A phenylalanine sits on an acidic loop of the target, a bacterial polymerase beta nucleotidyltransferase domain-containing protein. Our binder, a 117-residue nanobody, meets both this loop and a neighboring helical surface. All structures and binding effects here are estimates from modeling, untested by experiment.

Target sequence: MTTEQQIVATFLPFAPEKIILFGSQAHGGNDEFSDIDLIIVYKTEKRFMDRLRDLYMAWNFSKAVDILAYTPDEFNMMIRENPFIQDAVANGKTLYARPH

Starting nanobody: QVQLVESGGGLVQAGDSLRLSCAASGRTSSLSRMGWFRQAPGKERERVASIVLLIGYKDYADSVKGRFTISRDNAKRTLYLQMNTLKPEDTAVYYCAARDDYFVFYWGQGTQVTVSS

Here is the predicted structure of the unmutated complex.
Amino acid sequence: MTTEQQIVATFLPFAPEKIILFGSQAHGGNDEFSDIDLIIVYKTEKRFMDRLRDLYMAWNFSKAVDILAYTPDEFNMMIRENPFIQDAVANGKTLYARPH
Amino acid sequence: QVQLVESGGGLVQAGDSLRLSCAASGRTSSLSRMGWFRQAPGKERERVASIVLLIGYKDYADSVKGRFTISRDNAKRTLYLQMNTLKPEDTAVYYCAARDDYFVFYWGQGTQVTVSS
């Protein structure tokens, strides 16, 4: 099982709409807090802090992770309005998208 | 705008402990993650430890796990790195770093740690 397949399996129980792997596309590389950067989009009633706790607690790999947790509505707003998220999505890899 | 100032570096013997401090000032309420990086002469800067500020999730490089502890005091806006059982290979300039909600990065000027055998 590849690392990407393991990532999807780790977060699939949250019923995500989308999981995006984005790299440190920021030039300079030296600014990174993480080896693996993820956007996880899923429907939830939980507050932002509780989402992060759930997702970080599910992480069981030795590599450092950075997790952005959005609802679908929040994600749609971020891709319209946030240049960093726009770049991350444009240059990232969709690991999982919920089938219709 | 955020400013970071490191302190607590110095010259110590192998096996000794040191505690680094990083004082953060300015608009620190938007920071989402802080951490410590180090760079030895002729080597690339490497991540040592970090903390996700909202939830307290901590991460360590394999080379320092069990020896180093990252922590912070929210009231004083200070980040700490407790370094125990220091080794000569820990010799480096140590940098405090922070990232805000817009992925803007802030760096301190660094503090030298030298570990002699």
């Amino acid at each position: 099982m590849t690392t990407e397949q393991q990532i999807v399996a780790t977060f699939l129980p949250f019923a995500p709409e989308k999981i995006i792997l984005f790299g440190s596309q920021a030039h300079g590389g030296n600014d990174e807090f993480s080896d693996i950067d993820l956007i996880i989009v899923y429907k939830t009633e939980k507050r932002f802090m509780d989402r992060l706790r759930d997702l970080y607690m599910a992480w069981n790999f030795s590599k450092a992770v950075d997790i952005l947790a959005y609802t679908p509505d929040e994600f749609n707003m971020m891709i319209r309005e946030n240049p960093f998220i726009q770049d991350a999505v444009a240059n990232g890899k969709t690991l999982y998208a919920r089938p219709h | 705008q955020v400013q970071l100032v490191e302190s607590g570096g110095g010259l110590v013997q192998a096996g000794d402990s040191l505690r680094l401090s990083c004082a953060a000032s300015g608009r620190t309420s938007s920071l989402s993650r802080m951490g410590w990086f180090r760079q030895a002469p002729g080597k690339e800067r490497e991540r040592v430890a970090s903390i996700v500020l909202l939830i307290g999730y901590k991460d360590y490089a394999d080379s320092v796990k069990g020896r180093f502890t990252i922590s912070r005091d929210n009231a004083k806006r200070t980040l700490y790195l407790q370094m125990n059982t220091l080794k000569p290979e820990d010799t480096a300039v140590y940098y405090c770093a922070a990232r805000d909600d817009y992925f803007v990065f802030y760096w301190g000027q660094g503090t030298q740690v030298t570990v002699s055998s």

Numbering runs sequentially along each chain rather than by an antibody scheme. The loop phenylalanine is target F33. Target residues are always labeled as such, and all others belong to the binder. Each mutant is built on the best design so far, called the working design.

## Mutant 1: Y57T/F105M

Y57 in CDR2 lies against target Y56, and F105 in CDR3 against target D31 and F33. The predicted binding verdict is much worse. T57 hardly reaches target Y56, and M105 keeps only target F33. Lost aromatic surface may be the cost, though the two effects cannot be separated here.

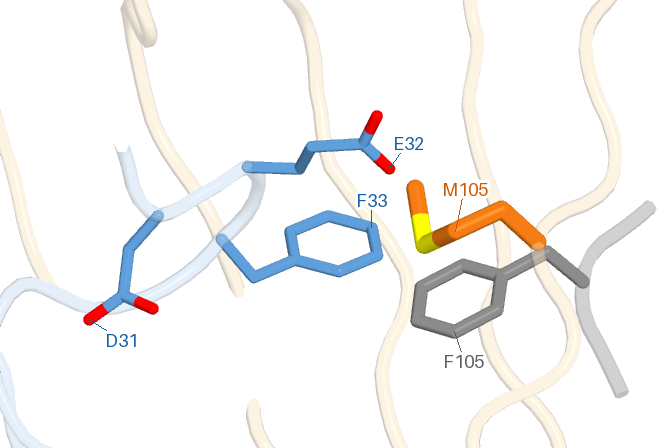
F105M near target D31, E32 and F33, with the old side chain gray, the new one orange and target residues blue. These views use one predicted model apiece and draw its polar contacts as dashes; the discussion ignores those that don't recur across predictions.

## Mutant 2: G35D/L54V

G35 in CDR1 grazes target F33, while L54 in CDR2 touches target F48 and M49. Computed against the working design, the outcome is strongly negative. V54 keeps only target M49, and D35 finds no stable partner. The binder shifts, pulling R33 off target F33 and bringing D59 near the like-charged target D35. A charged side chain may not fit where glycine sat.

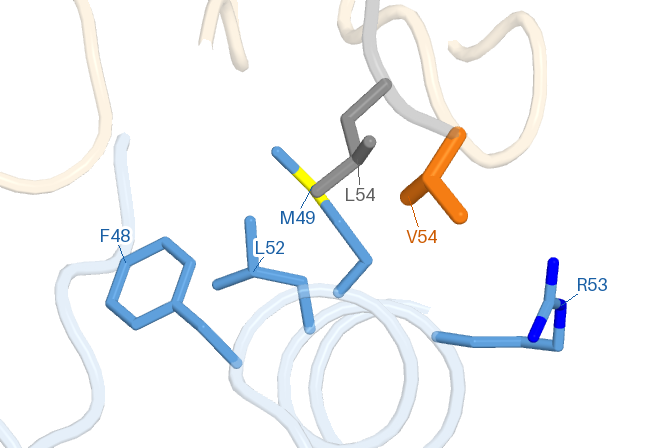
L54V near target F48, M49, L52 and R53.

## Mutant 3: L54A/F105M

Again L54 starts on target F48 and M49, and F105 on target D31 and F33. Once these substitutions are made, the modeled interaction is about the same, and the working design stays. A54 retains target M49 and M105 retains target F33. This tolerance suggests that Y57T and G35D drove the earlier losses.

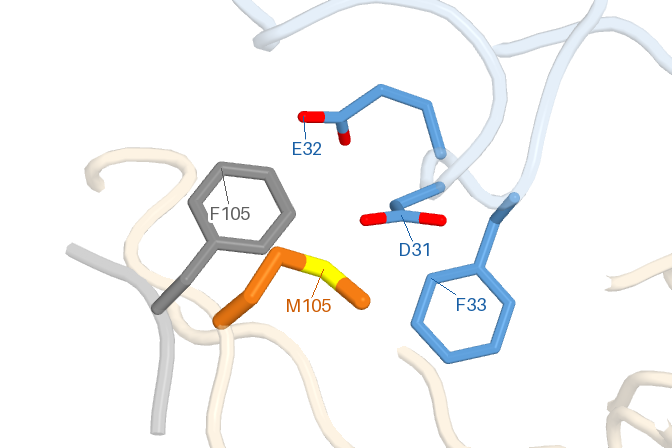
F105M beside target D31, E32 and F33.

## Mutant 4: Y57R

This time the tyrosine lying against target Y56 is replaced alone. The mutant is predicted to bind far more weakly. R57 hydrogen-bonds to the backbone of target W59 and F61, but L54 loses target F48, I55 loses target L52, and S50 loses target F33. In this setting, the new bonds apparently cannot repay the lost packing.

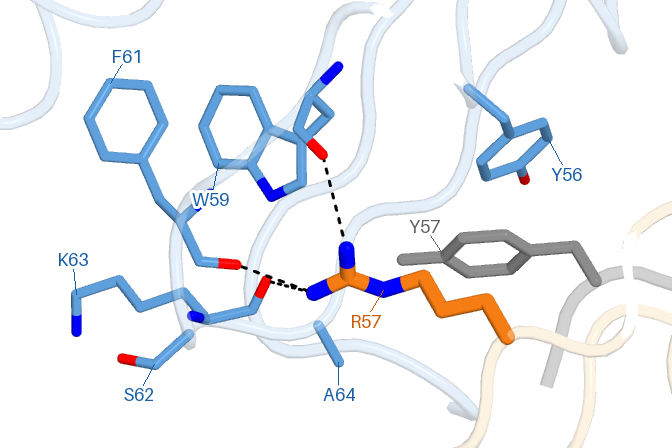
Y57R near target Y56, W59 and F61.

## Mutant 5: R33Y/D59F

R33 in CDR1 rests on target F33, hydrogen-bonds to the backbone of target V65 and forms a salt bridge with target D66. D59 in CDR2 touches target A64. The pair makes predicted binding much weaker, and the binder cannot be placed reliably. Tyrosine cannot supply arginine's charge, a plausible cause, although D59F may contribute.

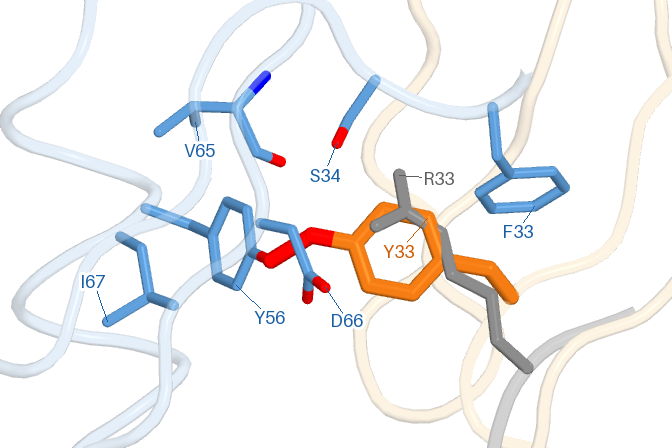
R33Y near target F33, V65 and D66.

## Mutant 6: V52I/L54Y

V52 in CDR2 contacts target Y56, and L54 contacts target F48 and M49. The computed verdict is a loss. I52 still meets target Y56, but Y54 reaches only target M49. The extra bulk may fit poorly against the helical surface.

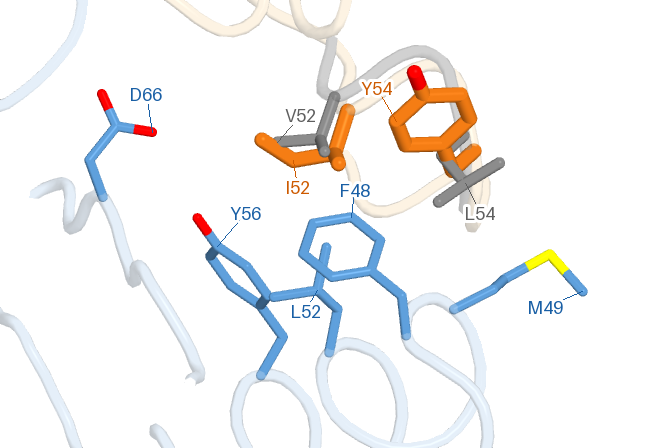
V52I and L54Y near target F48, M49, L52 and Y56.

## Mutant 7: Y102N/F103Y

In CDR3, Y102 brushes target F84 and F103 sits against it. Predicted binding improves, and this becomes the working design. N102 remains peripheral, while Y103 touches both target F22 and F84, and I55 picks up target M49. Broader aromatic packing is a likely benefit, but neither substitution is tested alone.

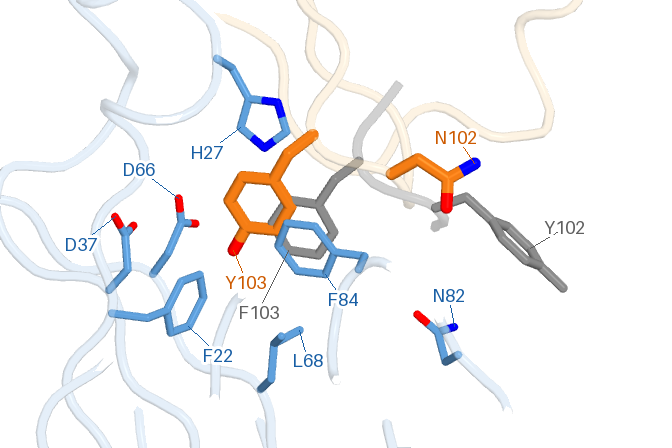
Y102N and F103Y near target F22, D66, L68 and F84.

## Mutant 8: V52D

V52 offers a small nonpolar surface to target Y56. With aspartate there, the computed outcome is strongly negative. D52 makes no lasting contact, and L54 and I55 both lose target M49. A carboxylate is costly to strip of water and probably suits this hydrophobic spot poorly.

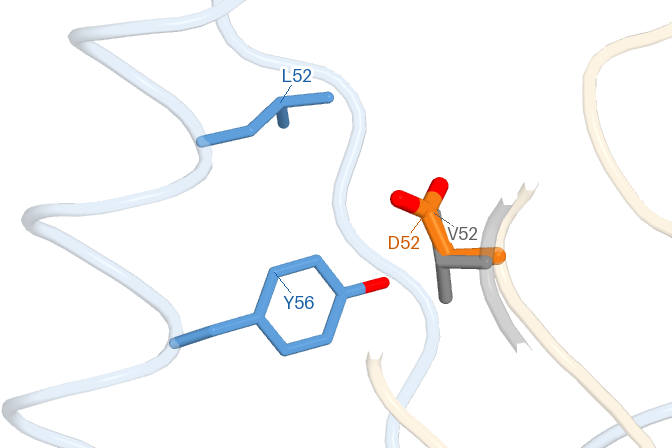
V52D near target L52 and Y56.

## Mutant 9: G35S

G35 only skims target F33. Once it becomes serine, the modeled interaction is badly undermined. S35 has no steady partner, and both R47 and S50 lose target F33. As with G35D, other residues come off this ring, suggesting that glycine's value is the space it leaves.

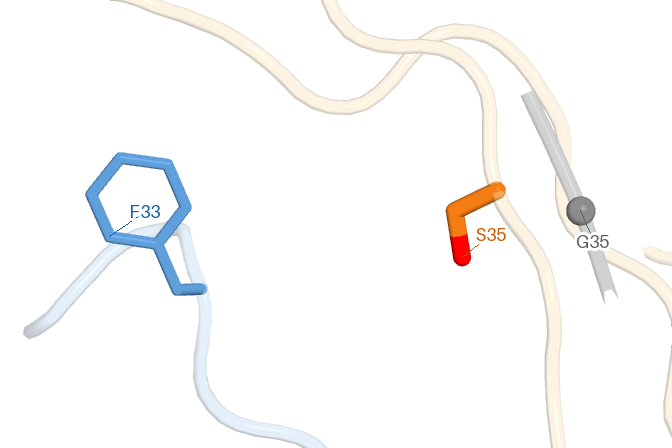
G35S beside target F33.

## Mutant 10: F105Y

In the working design, F105 lies against target E32 and F33. The mutant is predicted to bind more tightly and is carried forward. Y105 touches the same residues, so the contacts do not explain the gain.

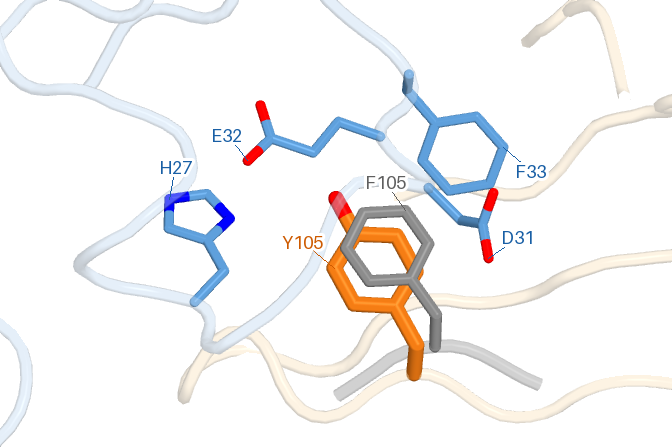
F105Y near target H27, D31, E32 and F33.

## Mutant 11: R33L/L54S/Y103F/Y105K

R33 holds target F33, V65 and D66, L54 touches target F48 and M49, and Y105 touches target E32 and F33. Y103 now contacts target F22, H27, L68 and F84 and hydrogen-bonds to target D66.

These substitutions make expected binding much weaker. L33 keeps only target F33, S54 makes glancing contacts, and F103 loses its hydrogen bond. K105 gains a salt bridge to target E32, but this probably cannot offset leaving target D66 without either of those partners.

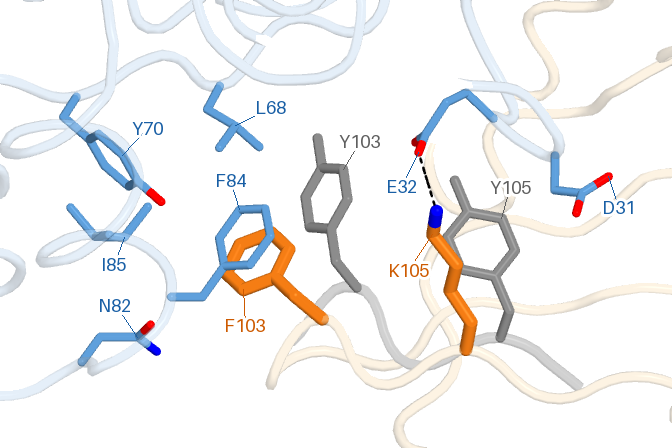
Y103F and Y105K near target E32, L68, F84 and I85.

## Mutant 12: M34F/I55W/Y103N/Y105I

M34 in CDR1 grazes target F33, and I55 spans target M49, L52, R53 and Y56. Y103 sits by target F22 and F84, and Y105 by target E32 and F33. The computed verdict is a large loss, with no dependable model of the complex. Enlarging two side chains while removing two rings may spoil the fit, but no single cause stands out.

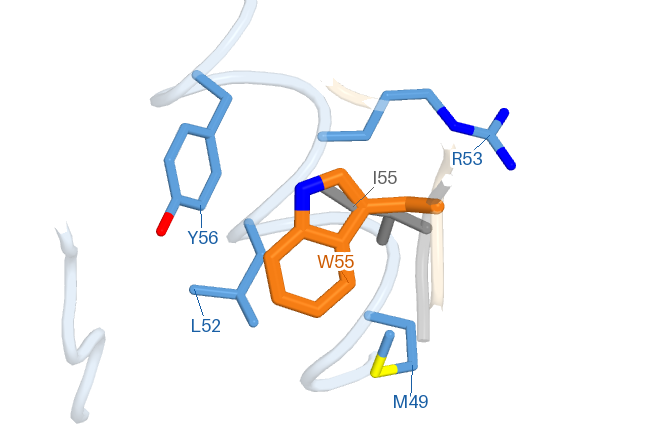
I55W near target M49, L52, R53 and Y56.

## Mutant 13: A97G/D101Y

In CDR3, A97 touches target F33, while D101 has no regular partner. Predicted binding worsens. G97 nearly loses the ring, Y101 only brushes target F84, and Y103 moves its hydrogen bond from target D66 to target D37. The new tyrosine seems to add too little to replace the lost packing.

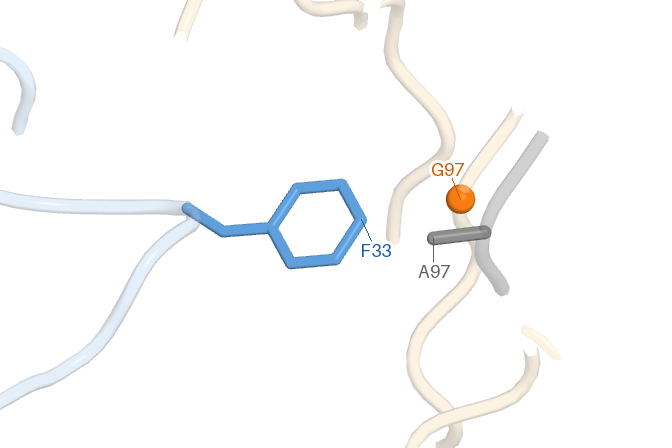
A97G beside target F33.

## Mutant 14: A97G

Here the methyl group touching target F33 is removed on its own. The computed outcome is negative. G97 makes only faint contact with the ring, so the alanine probably fills a useful gap in this design.

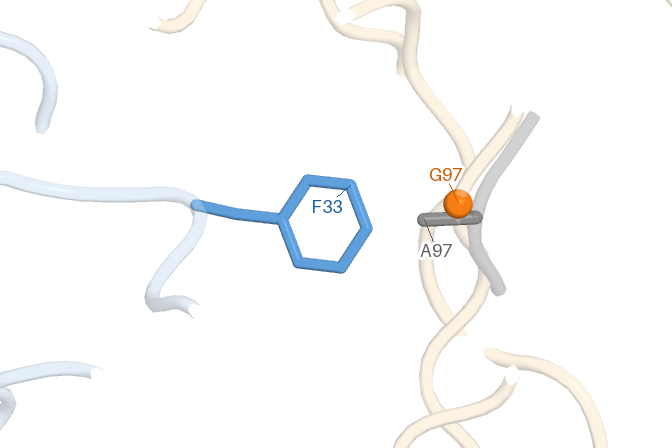
A97G alone, next to target F33.

## Mutant 15: V52S/L54K/D59S/N102D

V52 contacts target Y56, L54 target F48 and M49, and D59 target A64, while N102 grazes target F84. Once all four change, the predicted interaction is severely undermined and the binder's position becomes uncertain. Polar groups at 52 and 54 likely suit the hydrophobic surface poorly, though neither substitution is isolated.

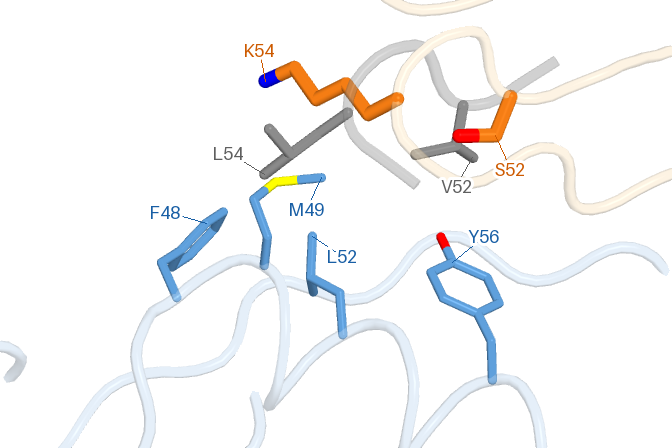
V52S and L54K near target F48, M49, L52 and Y56.

## Mutant 16: Y57R/A97G/D101Y/Y105S

Y57 lies on target Y56, A97 on target F33, and Y105 on target E32 and F33, while D101 lacks a steady contact. The mutant is predicted to bind more tightly and becomes the working design.

Y101 now covers target F48, M49 and L52, as L54 leaves the first two. R57 hydrogen-bonds to the backbone of target Y56 and W59. S105 still touches target F33 and G97 grazes it, while R33 gains a hydrogen bond to its backbone.

Y57R and A97G were each unfavorable alone, and Y101 missed this patch in mutant 13. The combination may let the binder settle differently, so no single substitution earns the credit.

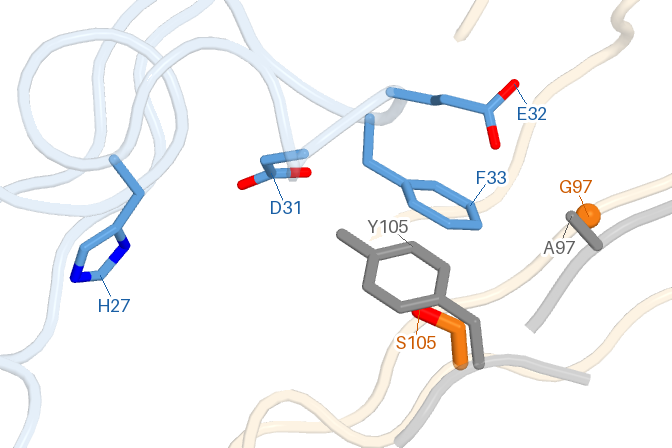
A97G and Y105S near target D31, E32 and F33.

## Mutant 17: I55L/Y101I

I55 now touches target R53, Y56 and M57, and Y101 covers target F48, M49 and L52. The pair makes predicted binding weaker. L55 loses target R53, and D59 loses target A64. I101 reaches the same residues as the tyrosine, though its smaller side chain may cover them less fully.

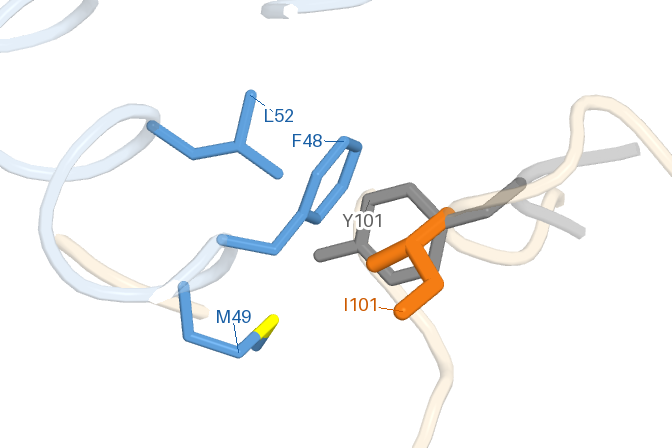
Y101I near target F48, M49 and L52.

## Mutant 18: R57F

R57 hydrogen-bonds to the backbone of target Y56 and W59. The computed verdict on phenylalanine is a loss. F57 lies against target Y56 without those bonds, L54 returns to target F48 and M49, and R33 loses its backbone bond to target F33. Arginine seems to support the new arrangement, although it was unfavorable in the original one.

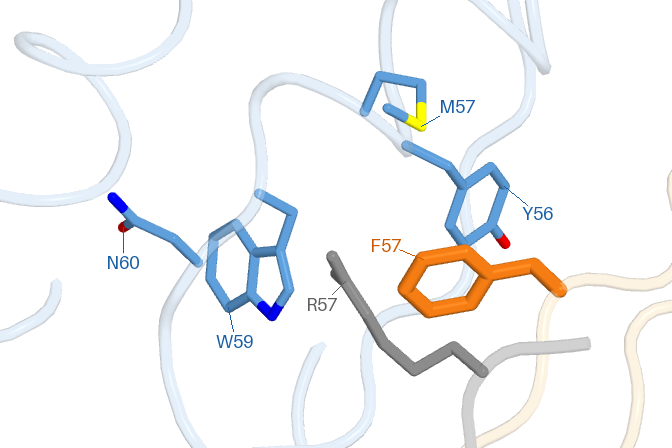
R57F near target Y56, M57, W59 and N60.

## Mutant 19: R33K/L54D/R99K/Y103S

R33 pairs with target D66 and bonds to the backbone of target F33 and V65. R99 in CDR3 pairs with target D31, D37 and D66 and hydrogen-bonds to target S34. L54 touches target L52 and R53, and Y103 spans target F22, D37, L68 and F84.

Predicted binding worsens sharply. Both lysines keep the salt bridges but lose those hydrogen bonds, S103 retains only target F84, and D54 sits against the nonpolar target M49. Charge alone may not replace arginine's branched hydrogen-bonding group, though the other substitutions could share the blame.

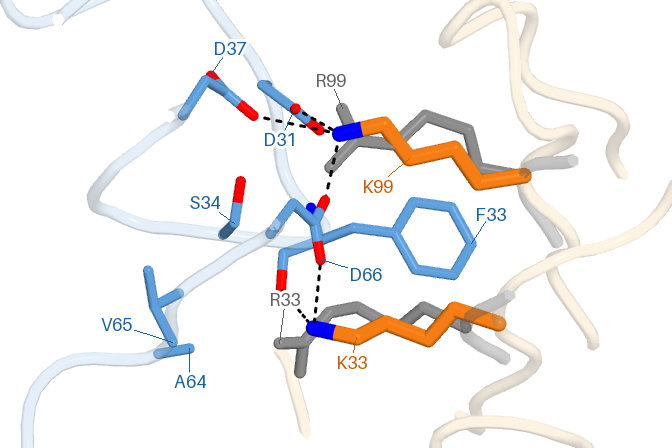
R33K and R99K near target D31, F33, D37 and D66.

## What the target asks of a binder

The best design is mutant 16, which differs from the start by Y57R/A97G/D101Y/Y102N/F103Y/F105S. Its modeled interface is confident, and its predicted binding is far better than the starting nanobody's.

Final sequence: QVQLVESGGGLVQAGDSLRLSCAASGRTSSLSRMGWFRQAPGKERERVASIVLLIGRKDYADSVKGRFTISRDNAKRTLYLQMNTLKPEDTAVYYCGARDYNYVSYWGQGTQVTVSS

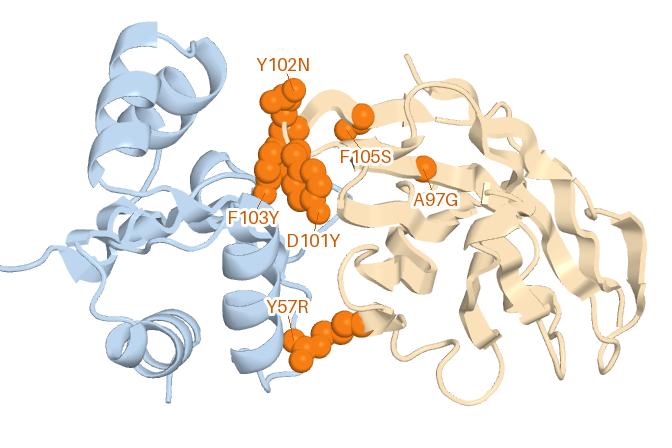
The final complex, with the target pale blue, the binder pale orange and the changed side chains as orange spheres.

The predictions favor enclosing target F33 with R33, R99 and the framework residues F37, R47 and W107, with glycine at 35 leaving room. Arginines at 33, 45, 47 and 99 match the acidic residues around that ring, supplying salt bridges and, in most cases, further hydrogen bonds.

On the helical side, the models favor nonpolar V52 and I55 against target Y56, and tyrosine at 101 over target F48, M49 and L52. Tyrosine also suits 103, where its ring meets target F22, L68 and F84 and its hydroxyl can reach a target aspartate. Positions 54 and 105 appear more tolerant of size changes.

The predictions disfavor a side chain at 35, a charge at 52, and the tested combinations that replace R33 or remove the ring at 103. R57, G97, Y101 and S105 are best kept as a set, since their modeled benefit appears in combination.